# Fitting a minibinder to the HrpA C-terminal domain

A phenylalanine sits in a loop of the target, at the edge of a stretch of helical surface where greasy side chains mix with charged ones. The target is an RNA helicase HrpA C-terminal domain-containing protein from Francisella, possibly just one domain of it, and the binder is a 92-residue minibinder.

Target sequence: MHYSVSFVKKIPLNFIELFTAVRNELNELFTDNYLSQPMIYLQRYKYYIQALENRLDKAKLNLQRDRIYQLEADELKAKLAKKLVTKHLSTGDEEVTKIRFLIKELWISWYLQNVKTSESVSVKKILVYINQI

Starting binder: MKKEYIRELLEIVRNVNKRGKKEIKEVVEEADEKVDEVDEDDEDIADKIDKLIKKVEKFAKKNKKNSIPYSLLKIVLKLFKRFYEEILKEEE

Backbone model:
């Protein structure tokens, strides 16, 4: 592992990976056109952000579990992206948008368990939804 | 690089405030310009981020309009302050 001054000063190297992952999840929420999303999803942004905030606290206690969570979320994103290509669907498709935000709901289920998810959500359930489109 | 990391955080604030007040937009653009002028000293960058956070928090407090961008801006600024504190400084 190389300590790079380009990222941080005075934090452990393994936390750099966590901060990078959280920043990337925030970038996905706050795209240039994020306000054009349906209101039903915009109203839940506060919970998506709160889950990421709690992730910073809780993931430090078990970074390996957090890496697995991020890998699972990223695999779902990759499978959805492949379905878009194969089925010639736009990113604005109604079912694609629903699934994209169900992936964000996973972070609520993992790190903000006192908040009810928009529907029952798991990696397995989301895979089923992706396969059905 | 720390400059690139700071710029990505500023981009998130810019996107949250896309339809927000020009005063916040001006603070973000000023901070973006000053990132280019700062040497690689972590203390200079950290001080500028802290001042940006404080200016935007003061403006968000004065905005009584209950709209999704401003409610989200408050939450994102809290998280941005956490990034600043965790990345650049340890808590005592």
């Amino acid at each position: 592992m190389h300590y790079s001054v380009s990222f941080v000063k005075k934090i452990p190297l393994n936390f750099i990976e966590l901060f990078t992952a959280v920043r990337n999840e925030l970038n996905e929420l706050f795209t240039d056109n994020y306000l054009s999303q349906p209101m039903i999803y915009l109203q839940r942004y506060k919970y998506y952000i709160q889950a990421l905030e709690n992730r910073l606290d809780k993931a430090k206690l078990n970074l390996q579990r957090d890496r697995i969570y991020q890998l699972e979320a990223d695999e779902l994103k990759a499978k959805l992206a492949k379905k878009l290509v194969t089925k010639h669907l736009s990113t604005g498709d109604e079912e694609v948008t629903k699934i994209r935000f169900l992936i964000k709901e996973l972070w609520i289920s993992w790190y903000l368990q006192n908040v009810k998810t928009s529907e029952s959500v798991s990696v397995k359930k989301i895979l089923v939804y992706i396969n059905q489109i | 690089m720390k400059k690139e990391y700071i710029r990505e955080l500023l981009e998130i604030v810019r996107n949250v405030n896309k339809r927000g007040k020009k005063e916040i937009k001006e603070v973000v653009e000023e901070a973006d310009e000053k990132v280019d002028e700062v040497d690689e000293d972590d203390e200079d960058i950290a001080d500028k981020i802290d001042k940006l956070i404080k200016k935007v928090e003061k403006f968000a407090k004065k905005n009584k309009k209950n709209s999704i961008p401003y409610s989200l801006l408050k939450i994102v600024l809290k998280l941005f302050k956490r990034f600043y504190e965790e990345i650049l400084k340890e808590e005592e």

That phenylalanine is the target's F30. The binder meets it from both helix 1 and helix 4, and helix 4 runs on past the target's L26, L56 and F19. Every structure and binding effect here is a prediction model's informed guess, not a measurement. Each step mutates the baseline, meaning the best binder so far.

## Step 1: F83M

The binder's F83, in helix 4, rests against the target's V22, R23, L26 and L56. Seemingly, the F83M variant's predicted affinity is higher than the starting design's, and it becomes the baseline.

M83 keeps V22 and L56, gives up R23 and L26, and reaches F19, whose backbone also gains a hydrogen bond from the binder's Y5. A flexible methionine may fit this hydrophobic patch more easily than a rigid ring.

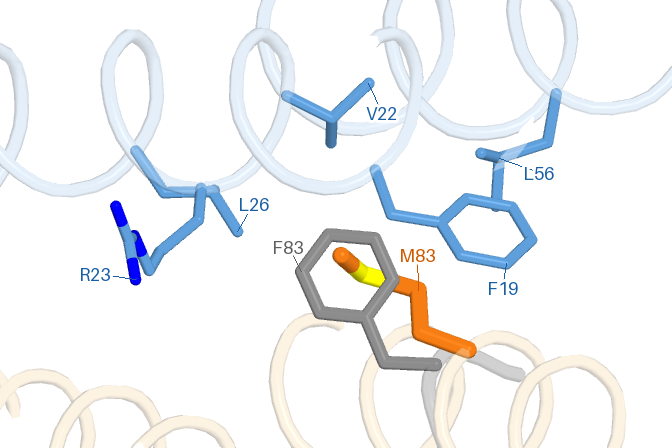
F83M beside the target's F19, V22, R23, L26 and L56, with the old side chain in gray, the new one in orange and target residues in blue. Dashes in these pictures mark polar contacts in a single prediction; only those that persist from model to model count as bonds in the text.

## Step 2: L72E, V76I and E90D

In helix 4, L72 touches the target's F30, Y45 and K46, V76 touches F30, and E90 touches P12. Together, the mutations seem to diminish predicted affinity sharply, so the baseline stays.

The model cannot place this variant reliably. Pushing a carboxylate between aromatic rings makes L72E the natural suspect, though its effect is not isolated.

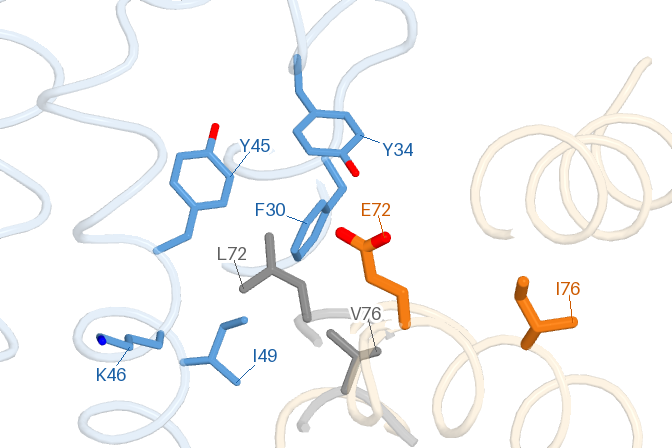
L72E and V76I, overlaid on the baseline's pose, near the target's F30, Y45, K46 and I49.

## Step 3: V16I, P69I and E86I

V16, in helix 1, touches the target's F30 and makes a backbone hydrogen bond to Y34. In helix 4, P69 meets the target's L35, while E86 lies against F19 and forms a salt bridge with K60. Against the baseline, the trio likely wins on modelled binding, and all three are carried forward.

I16 and I69 keep their predecessors' contacts. I86 trades the salt bridge for a hydrophobic seat among the target's F15, F19 and L56. That could be a profitable exchange, but the credit belongs to the set.

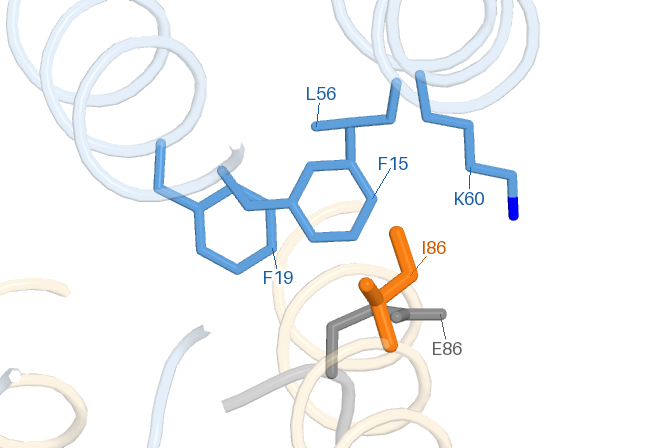
E86I with the target's F15, F19, L56 and K60.

## Step 4: L79N

L79, midway along helix 4, nestles among the target's L26, L52, E53 and L56. The L79N variant's predicted affinity appears far lower than the baseline's, and the leucine stays.

No trustworthy binding pose emerges. Asparagine is shorter and polar, so it probably fails to fill this leucine-lined hollow and finds few partners there for its amide.

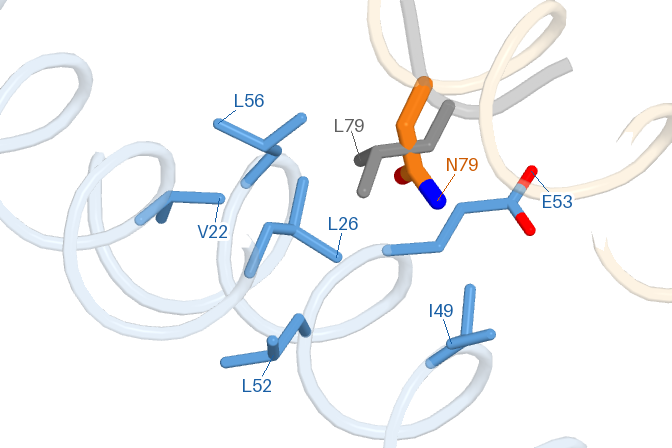
L79N among the target's V22, L26, I49, L52, E53 and L56.

## Step 5: I69L, K78D and E91K

I69 leans on the target's L35, while K78 and E91, also in helix 4, have no consistent target partner. The combination seems to weaken predicted binding greatly and is dropped.

The variant's position is too uncertain to read contacts from. D78 might repel the target's E53, which K78 paired with in the starting design, but the cause remains open.

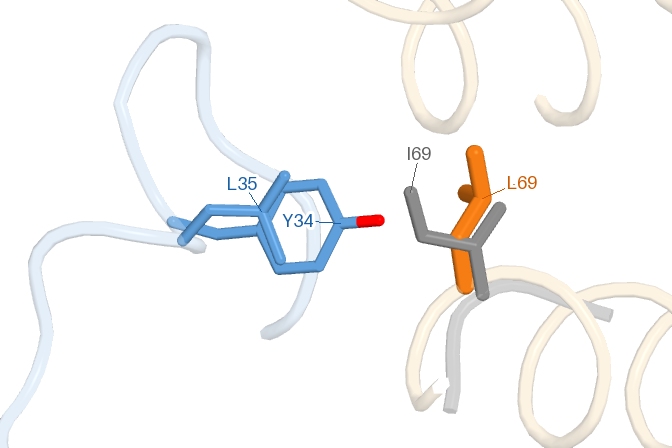
I69L next to the target's Y34 and L35.

## Step 6: I87E

I87, toward the end of helix 4, sits against the target's F19. Compared with the baseline, I87E likely loses on modelled binding by a wide margin, and it is discarded.

E87 still touches F19, while the binder's I69 slips off the target's L35. Holding a charge against a phenyl ring presumably costs hydration without offering a good interaction in return.

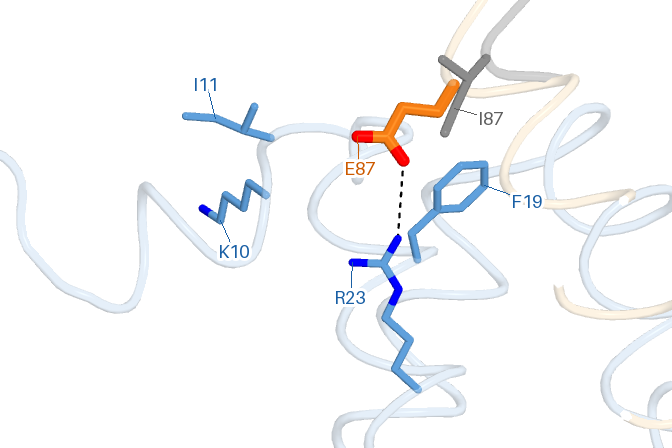
I87E with the target's K10, I11, F19 and R23.

## Step 7: I12F and I75L

I12, in helix 1, touches the target's L26, N27 and F30, and I75, in helix 4, touches K46 and I49. Seemingly, this pair's predicted affinity is higher than the baseline's, and both mutations stay.

F12 holds L26 and N27 but lets go of F30, and L75 keeps the same partners. Nearby, the binder's V76 shifts from the target's I49 to L26, and L79 picks up V22 as M83 loses it. The gain may come from this repacking, with neither mutation separable from the other.

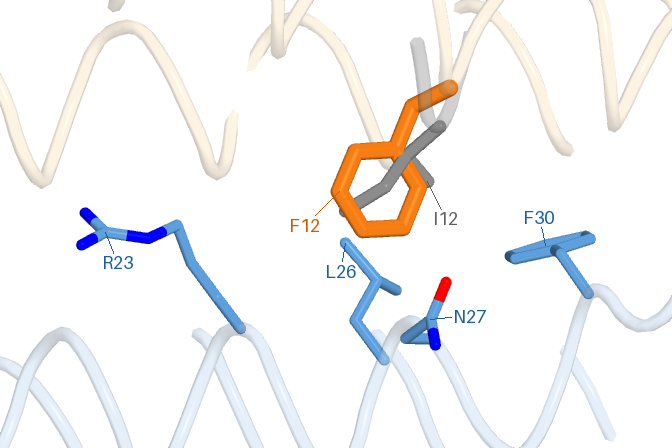
I12F beside the target's R23, L26, N27 and F30.

## Step 8: I87V and E91N

I87 contacts the target's F19, and E91, at the tip of helix 4, has no regular partner. These mutations seem to enhance predicted affinity, giving a new baseline.

V87 touches both I11 and F19 on the target, and N91 hydrogen-bonds to the backbone of K10. Either could help secure the helix end against this target loop. Unlike glutamate, valine keeps position 87 nonpolar.

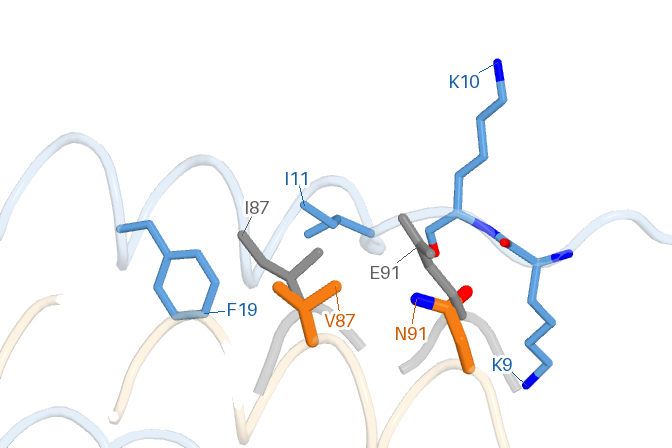
I87V and E91N near the target's K9, K10, I11 and F19.

## Step 9: L79A and E90F

L79 now contacts the target's V22, L26, L52, E53 and L56, while E90 lies against F15. Against the baseline, the pair likely loses on modelled binding, and neither is kept.

A79 only grazes L26, E53 and L56, whereas F90 covers the target's P12 and F15. Added contact at the helix end apparently cannot make up for a cavity in the middle.

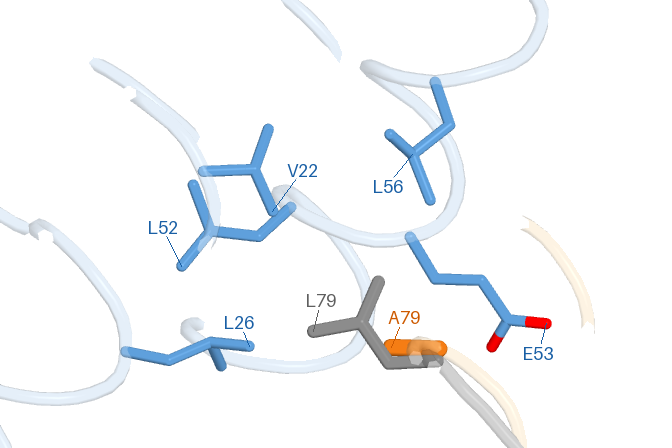
L79A among the target's V22, L26, L52, E53 and L56.

## Step 10: I68M and L72V

Early in helix 4, I68 touches the target's L42, and L72 touches F30 and Y45. The variant's predicted affinity looks far lower than the baseline's, so it is set aside.

M68 keeps L42, while V72 keeps F30 but exchanges Y45 for I49. The binder also loses touch with the target's D32 and L35. Valine may be too short to span the two rings, although M68 could share the blame.

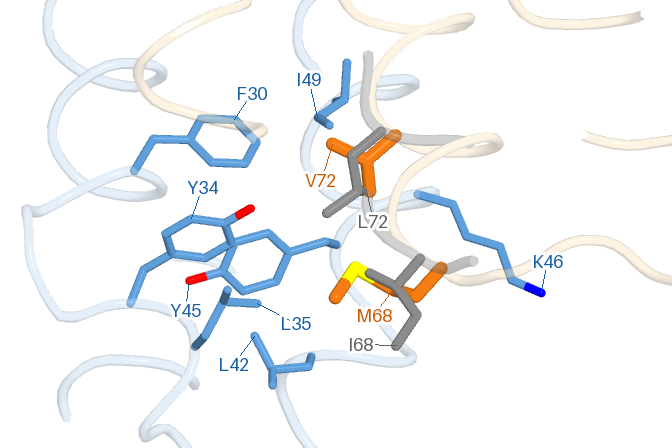
L72V and I68M with the target's F30, L35, L42, Y45 and I49.

## Step 11: I68T and N91K

I68 rests on the target's L42, and N91 bonds to the backbone of K10. The two mutations seem to diminish predicted affinity, leaving the baseline unchanged.

T68 still meets L42, but K91 finds no lasting partner. The lost hydrogen bond, a positive charge near the target's K9 and K10, or a more polar neighbor for L42 could each contribute.

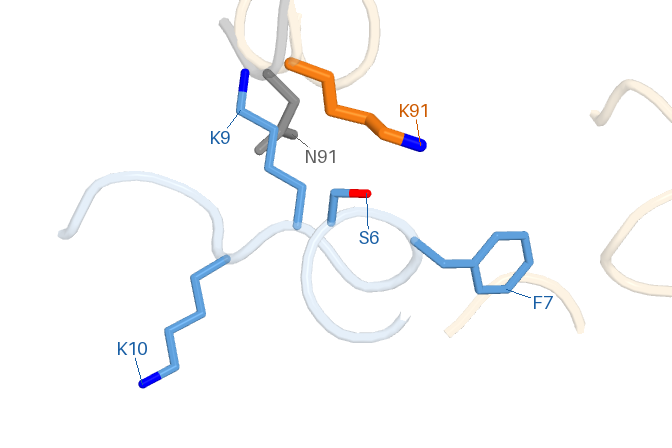
N91K near the target's S6, F7, K9 and K10.

## Step 12: L72R and E90S

L72 lies against the target's F30 and Y45, and E90 against F15. Next to the baseline, this pair likely loses heavily on modelled binding and is rejected.

The model settles on no dependable pose. Variants with glutamate, valine or arginine at 72 all fare poorly, suggesting a need for leucine's reach and nonpolar character, though each carries other mutations.

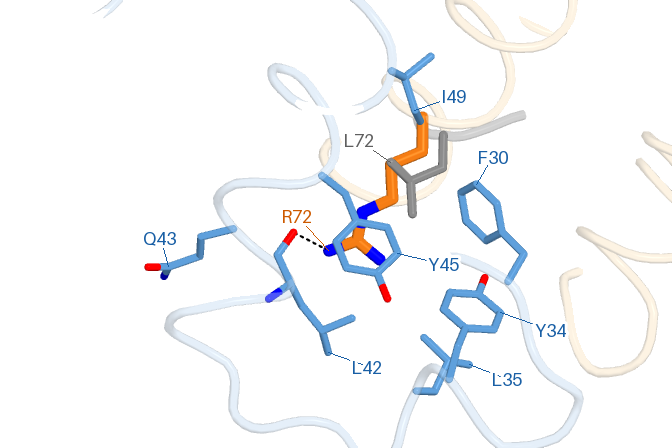
L72R with the target's F30, Y34, L35, L42 and Y45.

## Step 13: K2L, Y5I and N15K

In helix 1, K2 has no stable target contact, Y5 brushes the target's R23, and N15 skims N27, F30 and Y34. Seemingly, the trio's predicted affinity is lower than the baseline's, and it goes no further.

L2 reaches the target's K9, I5 meets I11, and K15 hydrogen-bonds to N27. These look like gains, so the contacts do not explain the result.

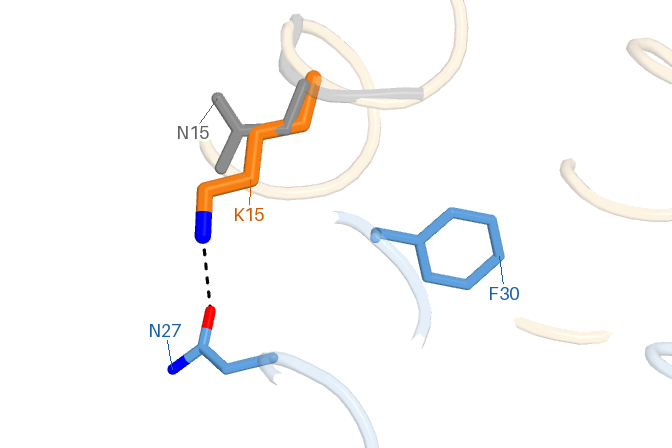
N15K beside the target's N27 and F30.

## Step 14: Y5Q and L79A

Y5 lightly touches the target's R23, while L79 fills the space among V22, L26, L52, E53 and L56. The pair seems to cut predicted affinity steeply, and the baseline holds.

Q5 just grazes the target's I11, and A79 retains only faint contact with E53 and L56. The binder's I68 and V76 also lose L42 and L26, respectively. An underfilled hollow at 79 is again plausible, with the deeper drop than in step 9 reflecting Y5Q, the absence of E90F, or both.

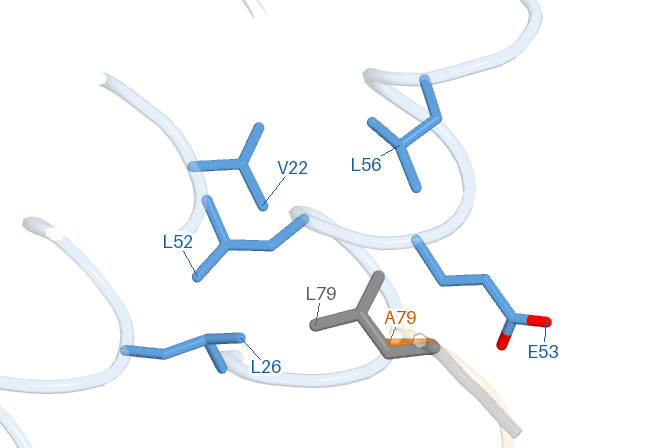
L79A with the target's V22, L26, L52, E53 and L56.

## Step 15: K2L, I68F and E90A

K2 has no settled partner, I68 contacts the target's L42, and E90 contacts F15. Against the baseline, the set likely loses by a long way on modelled binding and is not adopted.

On the target, L2 finds F7, F68 keeps L42, and A90 touches P12 and F15. The binder's I69, however, comes off L35. A bulky ring at 68 may crowd its neighbor, but the contacts hardly account for so large a drop.

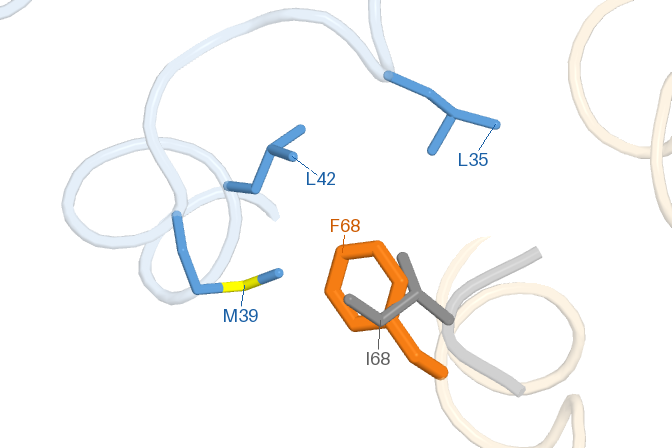
I68F near the target's L35, M39 and L42.

## Step 16: E8V

E8, in helix 1, lies along the target's R23 and forms a salt bridge with it. The E8V variant's predicted affinity appears lower than the baseline's, so the glutamate remains.

V8 still touches R23 but cannot pair with its charge. The missing salt bridge is the likeliest explanation.

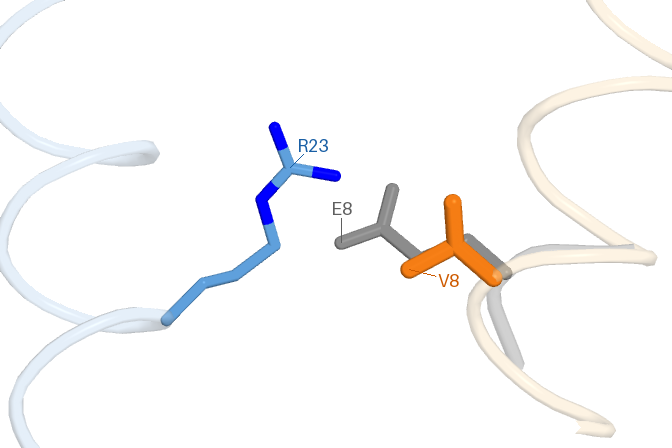
E8V beside the target's R23.

## The best design

The step 8 baseline is the best overall, with a confidently modelled interface and far better predicted binding than the start. It carries I12F, V16I, P69I, I75L, F83M, E86I, I87V and E91N.

Final binder: MKKEYIRELLEFVRNINKRGKKEIKEVVEEADEKVDEVDEDDEDIADKIDKLIKKVEKFAKKNKKNSIIYSLLKLVLKLFKRMYEIVLKENE

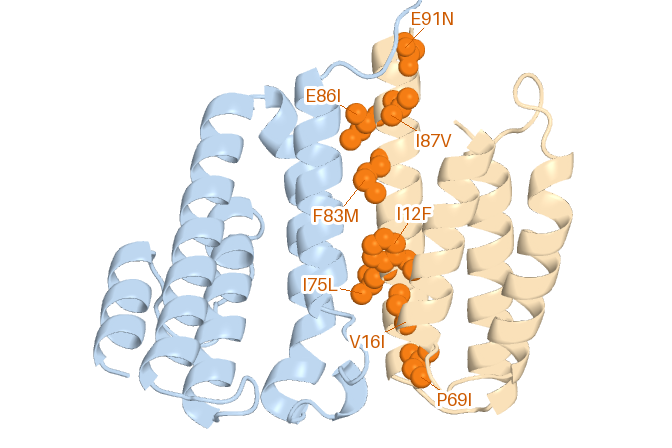
The final complex, with the target in pale blue, the binder in pale orange and the side chains that differ from the start as orange spheres.

## What this target wants

The predictions favor a hydrophobic stripe along the binder's helix 4. L79 fills the hollow formed by the target's V22, L26, L52 and L56, and L72 spans F30 and Y45. Around the target's F19, they favor nonpolar side chains: methionine over phenylalanine at 83, and isoleucine or valine at 87. The binder's F12, I16, I68, I69, L75, V76 and I86 extend this surface, though none is tested alone.

At the rim, the predictions favor an acid at binder position 8 to pair with the target's R23. With less certainty, they also favor N91, which bonds to the backbone of the target's K10.

They argue against a small or polar residue at 79, an acid at 87 and, more tentatively, a charged or shorter side chain at 72 or a replacement for I68. New contacts at the binder's ends bring no clear predicted benefit on their own, so the safer course is to keep the hydrophobic center filled and the R23 salt bridge intact.